# Minibinder mutations against a Cenarchaeum helix-turn-helix regulator

The target is a helix-turn-helix transcriptional regulator from unclassified Cenarchaeum.

Target sequence: MSRSISLLQLLKYDTTQKILVALADAESRALLLATIKDEKSAAELSEELHIPLSSVYKKLSTLVDLALMEVTRIDVEPRGRKKFKLYKSRIAKAEIRIEGSKPETILELAPN

Starting binder sequence: MIVTLDFAEEDGPFLIVIDDDGKEHILSFVKDDDKVTRVLEILVRHNKAGDPDVEAKVLAVPN

Backbone model:
């Protein structure tokens, strides 16, 4: 049922662990930040951020699966042989709520 | 406690921790990227241990 798939998809994206792991990855954060204003190809991101292209593709795939990133269009190079995707960040903010945690542990590692 | 990753263009990319006392701690992705990583890795470990109710919510930016 298509509504069940959409709810299951929301439950996947409410899977806190996968989202936290993705956001804890510095290269994934850089990909998200670089595509907030403008859509970009994997090759552009690799060159701009100095991340190996294979790593960029892998991380973009993960970010798209988590709905943190989207493919906005598929273009064709001027020679007409190769299709390439343009990616754009879907997030303005990620809010993580923690109940029952002891904030002093986090503060010890990230002092003001 | 609320941890916000704020990607808004005007404010720049920040990690903002509002502790249970309401005290605000701000880390810059540019200047404090290693600390941002460490805070998020701590949250990964706490959530994996199952102690706190941790909820991540993402606010999408429309095209």
């Amino acid at each position: 049922m298509s509504r069940s798939i959409s709810l299951l998809q929301l439950l996947k994206y409410d899977t806190t662990q996968k989202i936290l792991v993705a956001l804890a990855d510095a290269e994934s954060r850089a990909l998200l930040l670089a595509t907030i204003k403008d859509e970009k190809s994997a090759a552009e991101l690799s060159e701009e951020l100095h991340i190996p292209l294979s790593s960029v593709y892998k991380k973009l795939s993960t970010l798209v699966d988590l709905a943190l990133m989207e493919v906005t269009r598929i273009d064709v190079e001027p020679r007409g042989r190769k299709k390439f995707k343009l990616y754009k960040s879907r997030i303005a903010k990620a809010e993580i709520r923690i109940e029952g945690s002891k904030p002093e542990t986090i503060l010890e590692l990230a002092p003001n | 406690m609320i941890v916000t990753l704020d990607f808004a263009e005007e404010d720049g990319p920040f990690l903002i921790v509002i502790d249970d006392d309401g005290k605000e701690h701000i880390l810059s992705f540019v200047k404090d990227d290693d600390k941002v990583t460490r805070v998020l890795e701590i949250l990964v470990r706490h959530n994996k241990a199952g102690d706190p109710d941790v909820e991540a919510k993402v606010l999408a930016v429309p095209n």

Every structure and every effect on binding described here is a computational prediction, not a measurement.

## The binder's first helix and the loop after it

What does L43→Y do in the binder's first helix?

It gives a much poorer predicted binder than the starting design, our initial reference. L43 rests against the target's I96 and I98, whereas the tyrosine design cannot be placed reliably on the target. A larger ring with a polar tip probably fits badly against these isoleucines.

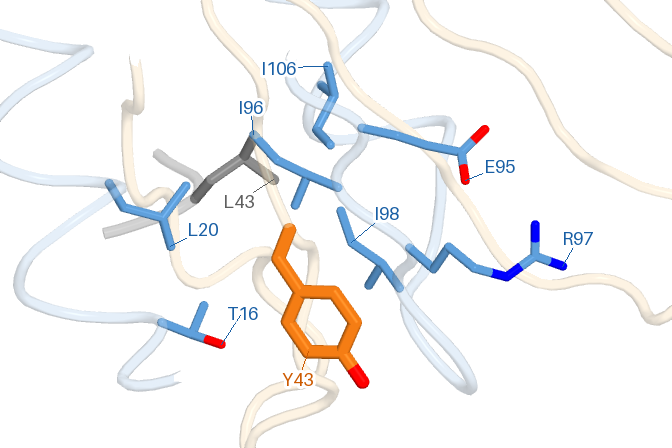
L43→Y overlaid on the reference pose, with the old side chain gray, the new one orange and target residues, including I96 and I98, blue. Each close-up shows one of several predicted models, with close polar atoms joined by dashes; the text follows the consensus of the predictions, so the two can differ.

How does T37→I fare in the same helix?

It is predicted to be strongly deleterious. T37 hydrogen-bonds to the target's R29, and with isoleucine no dependable complex emerges. Both side chains branch near the backbone, which points to the missing hydroxyl or the extra bulk as the cause.

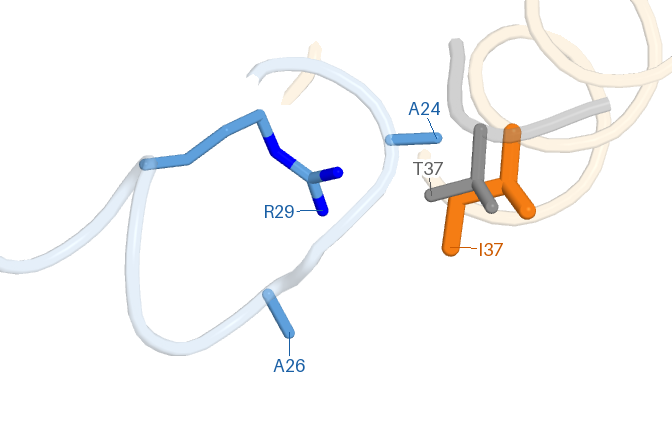
T37→I beside target residues A24, A26 and R29.

What about P52→W, in the loop after this helix?

This design is a far poorer predicted binder. P52 only grazes the target's E99, yet with tryptophan the binder's position becomes uncertain. So slight a contact explains little, though proline's rigidity may help shape the loop.

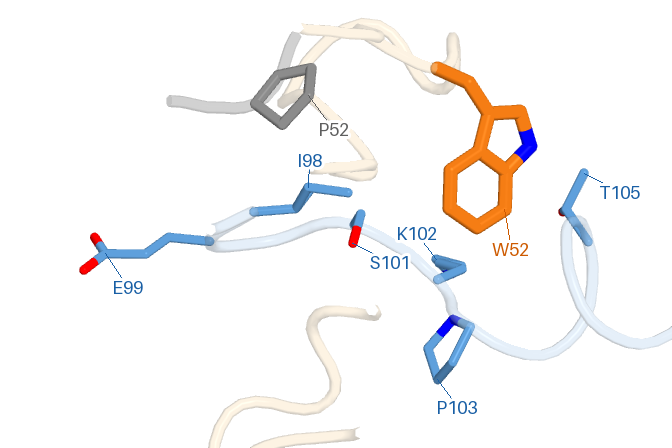
P52→W overlaid on the reference pose, near target residues E99, K102 and P103.

What follows from R38→Y, back in the helix?

Predicted binding is much poorer. R38 just brushes the target's L109, and the tyrosine design finds no convincing fit. The contacts do not account for this, although arginine may suit the binder's own helix better.

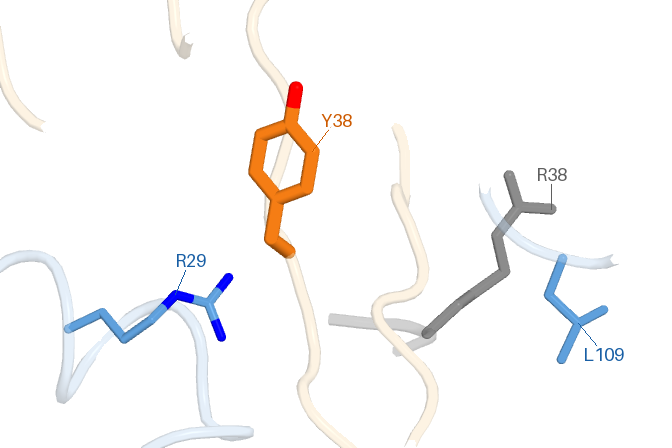
R38→Y overlaid on the reference pose, with target residues R29 and L109.

What happens with D33→S, early in the helix?

It is predicted to be beneficial, and this design becomes the reference. D33 makes a salt bridge and a backbone hydrogen bond with the target's R29, which serine only skims here. Binder L27 also loses touch with target A110. These losses do not explain the gain, but they show that the salt bridge is dispensable in the prediction.

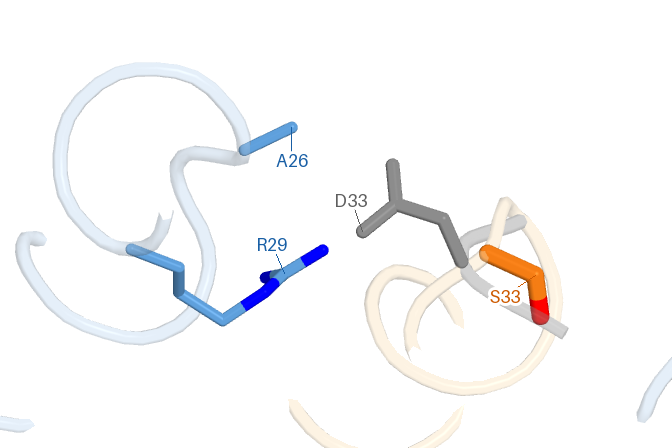
D33→S next to target residues A26 and R29.

## The binder's second strand and the loop before it

Does V17→T, in the second strand, change anything?

It is predicted to be neutral, so the reference keeps valine. Neither of these similarly shaped residues makes lasting contact with the target. New contacts elsewhere, including a backbone hydrogen bond from binder E55 to target E99, bring no net benefit.

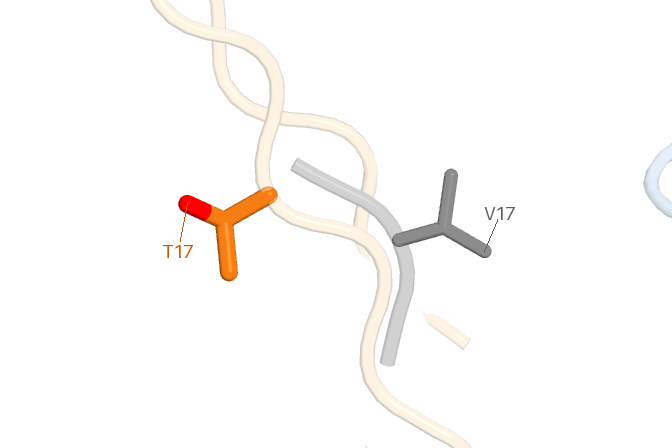
V17→T, with the old binder overlaid on the new pose and no target residue close enough to draw.

How does the loop respond to E9→G?

The result is a better predicted binder and the new reference, carrying both S33 and G9. Position 9 has no steady contact before or after, but binder V17 now meets target I106, and binder H25 and L27 reach target A110. Glycine's flexibility or the removal of a charge may help indirectly.

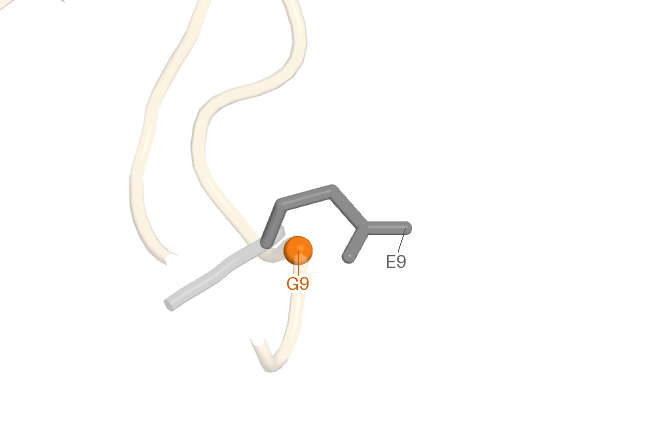
E9→G, with no target residue close enough to draw.

And F7→G, in the same loop?

This mutation is predicted to be highly deleterious. F7 nestles among the target's R29, L32, L33, I36, I91 and A92, where a helix meets a strand. Glycine keeps only the backbone hydrogen bond to A92, and binder A8 loses its contact with that residue. The ring appears to be a hydrophobic anchor that backbone pairing cannot replace.

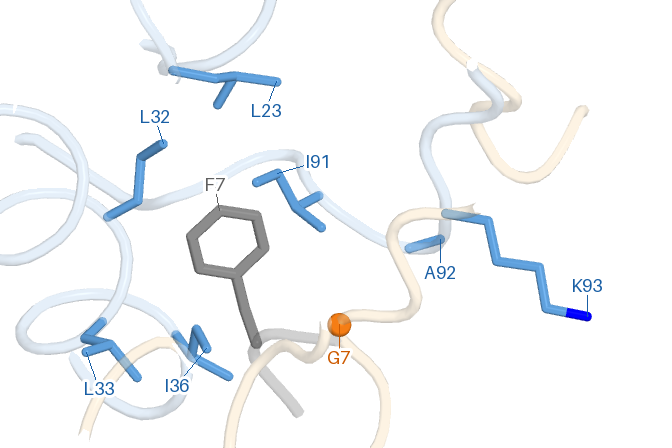
F7→G among target residues L32, L33, I36, I91 and A92.

## Facing the target's strand and helices

What is the effect of L43→T in the first helix?

The design is a much poorer predicted binder. In the reference, L43 touches the target's I96, I98 and I106, while threonine yields no trustworthy arrangement. Since both a larger and a smaller hydroxyl-bearing residue fare badly, the site seems to need leucine's size and nonpolar character.

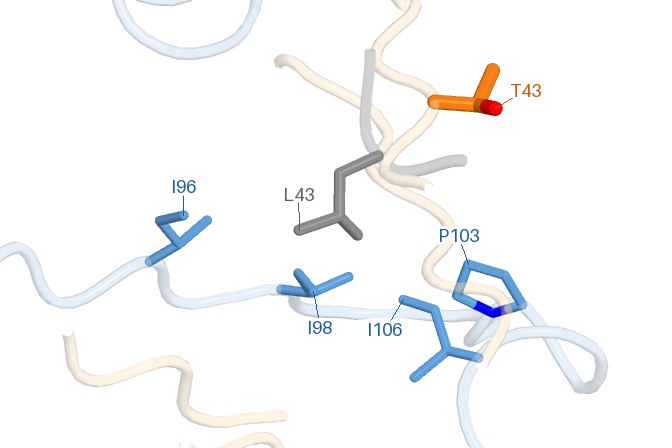
L43→T overlaid on the reference pose, by target residues I96, I98 and I106.

What does adding a hydroxyl through F7→Y do?

It is predicted to be strongly deleterious. Tyrosine stays against the target's I36, I91 and A92 and adds hydrogen bonds to S89 and the backbone of I91, but it loses the helix residues R29, L32 and L33. Satisfying the hydroxyl may draw the ring away from packing that is worth more than the new bonds.

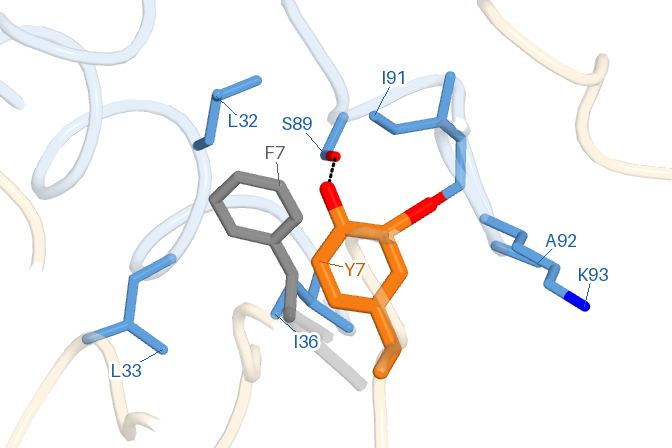
F7→Y with target residues L32, L33, I36, S89 and I91.

How does F29→M, in the loop before the first helix, turn out?

It gives a far better predicted binder and joins S33 and G9 in the reference. Phenylalanine lies against the target's R29, whereas methionine meets the hydrophobic L33. The binder shifts, bringing its H46 to target I98 and its N47 into a hydrogen bond with target T105, while giving up some contacts with target I106 and A110. A flexible side chain may let the helix settle more favorably than a rigid ring does.

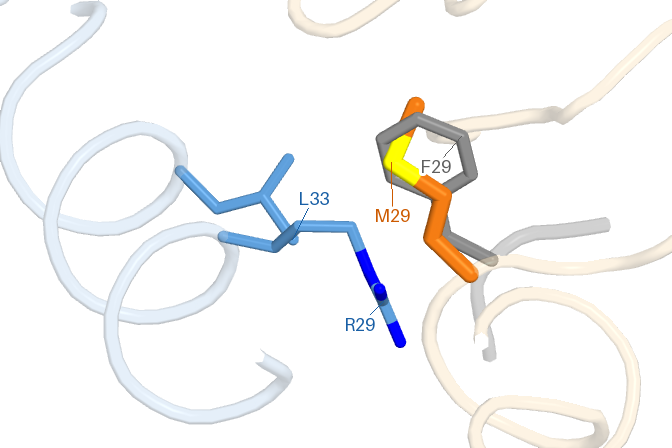
Binder mutation F29→M beside target residues R29 and L33.

What comes of T37→W in the helix?

Predicted binding is far poorer. The reference still has T37 hydrogen-bonded to the target's R29, and the tryptophan design has no well-defined placement. As with isoleucine, a bulkier residue without the hydroxyl seems ill suited beside this arginine.

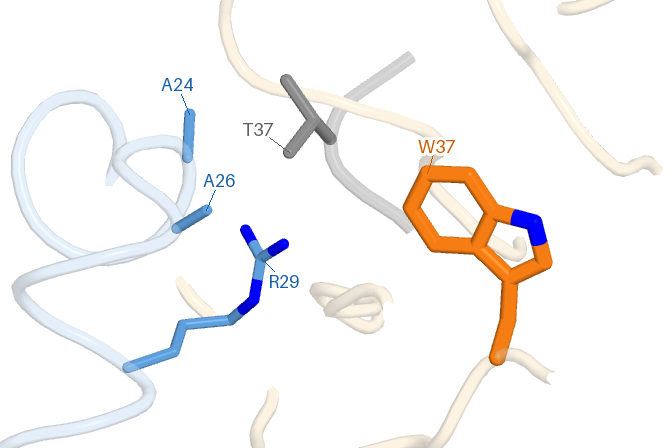
T37→W overlaid on the reference pose, near target residues A24, A26 and R29.

## The paired strands and the helix alongside

Where does V3→D, in the binder's first strand, lead?

It leads to a much poorer predicted binder. V3 pairs through its backbone with the target's I96. Aspartate holds no steady contact, and the binder adopts a different pose. Although the original bond uses only backbone atoms, a charged residue that disfavors strands probably undermines the structure presenting them.

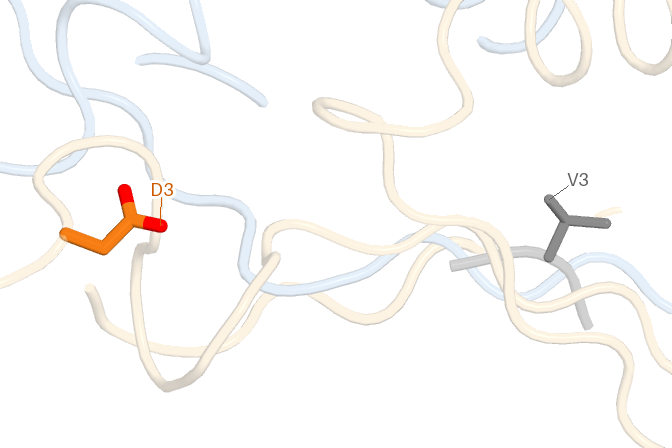
V3→D, with the old binder overlaid on the new pose and no target residue near enough to show.

What does the charge reversal K48→E do late in the first helix?

It is predicted to be deleterious. The backbone of K48 hydrogen-bonds to the target's Y13, while glutamate merely brushes Q17. The binder shifts, gaining contacts along its first strand but losing the H46 contact with target I98 and the N47 bond to target T105. The new charge may unseat this end of the helix.

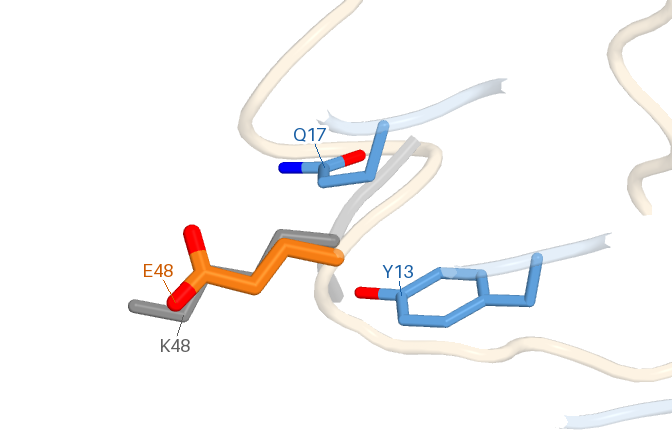
K48→E near target residues Y13 and Q17.

Does I2→T in the first strand make a difference?

It is predicted to be neutral and is not carried forward. Threonine lies against the target's E95 and R97 just as isoleucine does. Both residues favor strands, and these charged neighbors apparently do not demand a hydrophobic partner.

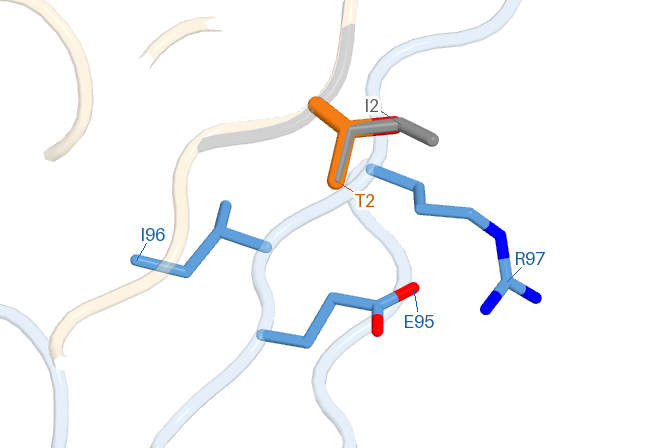
I2→T across from target residues E95, I96 and R97.

And L5→T, further along that strand?

Predicted binding is about the same, and the reference stands. Threonine preserves the backbone pairing with the target's A94 and trades leucine's packing there for another hydrogen bond to its backbone. Binder A8 also pairs with target A92, so the added bonds may offset the lost nonpolar contact.

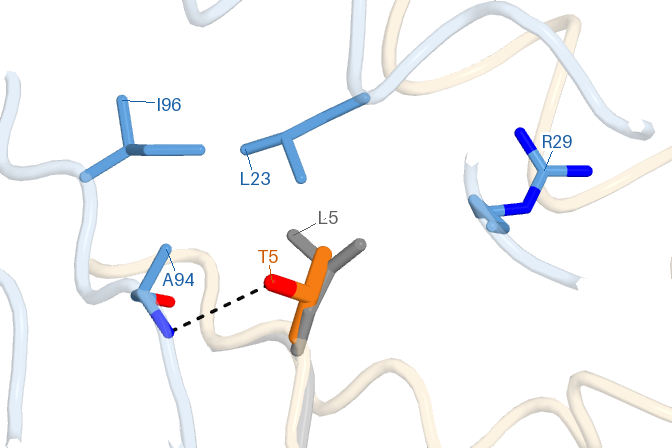
L5→T with target residues L23, A94 and I96.

## Against the target's helices

How does the first helix take L40→V?

The design is a poorer predicted binder. L40 spans the target's L23, A24 and R29, but the shorter valine misses R29. The pose shifts, and binder N47 parts from target T105. Leucine's reach, and perhaps its stronger preference for helices, seems to matter.

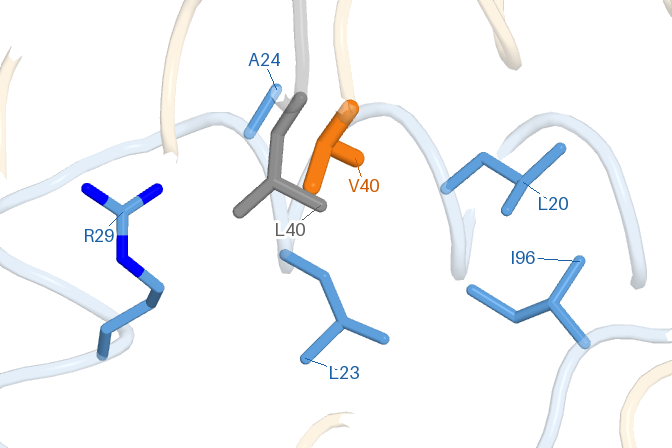
L40→V facing target residues L23, A24 and R29.

What happens when F7→R puts a charge in the loop after the first strand?

It is predicted to be severely deleterious. In this reference F7 touches the target's L23, R29, L32, L33, I36, I91 and A92. Arginine retains only I36 and the backbone bond to A92, and as the binder shifts, its L43 leaves target I96. Together with glycine and tyrosine, this suggests a pocket that needs nonpolar bulk.

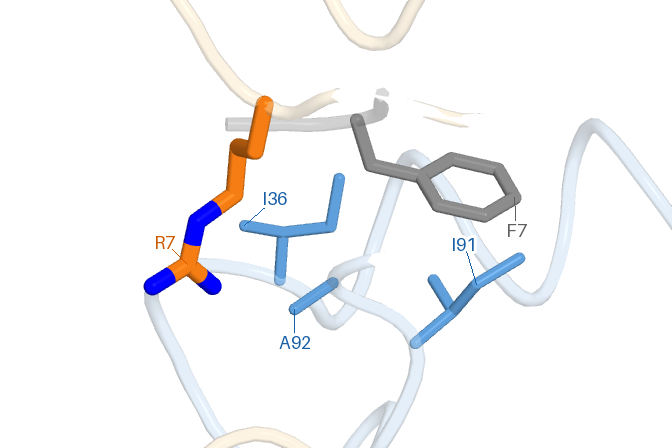
F7→R, with the old binder overlaid on the new pose, near target residues I36, I91 and A92.

What about N47→V, late in the first helix?

It is predicted to be neutral, so asparagine stays. N47 hydrogen-bonds to the target's Q17 and T105, bonds through its backbone to Y13, and leans on Y13 and L20. Valine simply sits against Q17 and T105. Binder V44 also loses its bond to target Q17, so nonpolar contact can apparently stand in for this polar network.

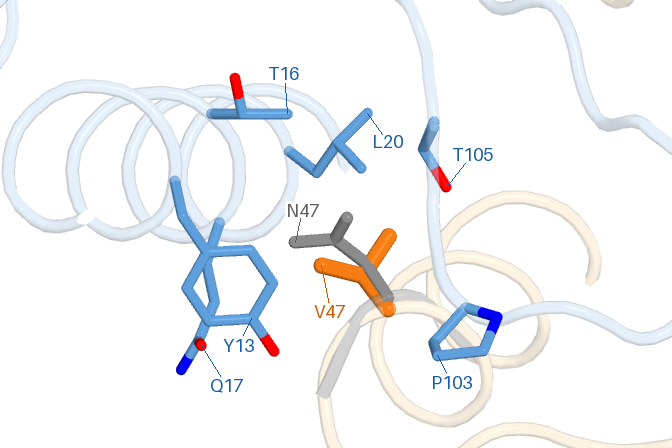
N47→V among target residues Y13, Q17, L20 and T105.

## The whole interface

The best design combines D33→S, E9→G and F29→M. It is a far better predicted binder than the start, with a confidently modelled interface.

Its sequence: MIVTLDFAGEDGPFLIVIDDDGKEHILSMVKDSDKVTRVLEILVRHNKAGDPDVEAKVLAVPN

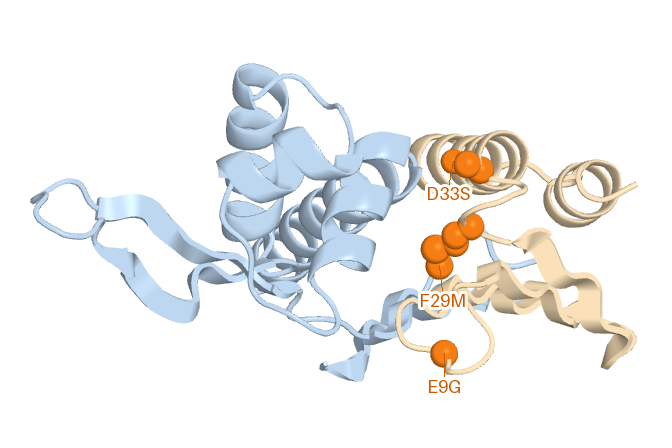
The final complex, with the target pale blue, the binder pale orange and side chains that differ from the start as orange spheres.

What does this target want from a binder?

The predictions favor a first strand whose backbone pairs with the target's A94, I96 and I98, followed by phenylalanine at binder position 7 in the pocket around target L32, L33, I36 and I91. Glycine, tyrosine and arginine are all costly there. The strand tolerates threonine at position 2 or 5, but not aspartate at 3.

On the binder's first helix, they favor leucine at 40 and 43 against the target's hydrophobic surface, and small hydroxyl-bearing residues at 33 and 37, both of which hydrogen-bond to target R29 in the best design. Position 47 accepts asparagine or valine. They disfavor bulky nonpolar residues at 37, valine at 40, tyrosine or threonine at 43, and glutamate at 48.

In the binder's loops, flexible methionine is preferred to phenylalanine at 29. The predictions also favor glycine at 9, and keeping R38 and P52 over the aromatic replacements tried, even though these residues make little or no contact with the target.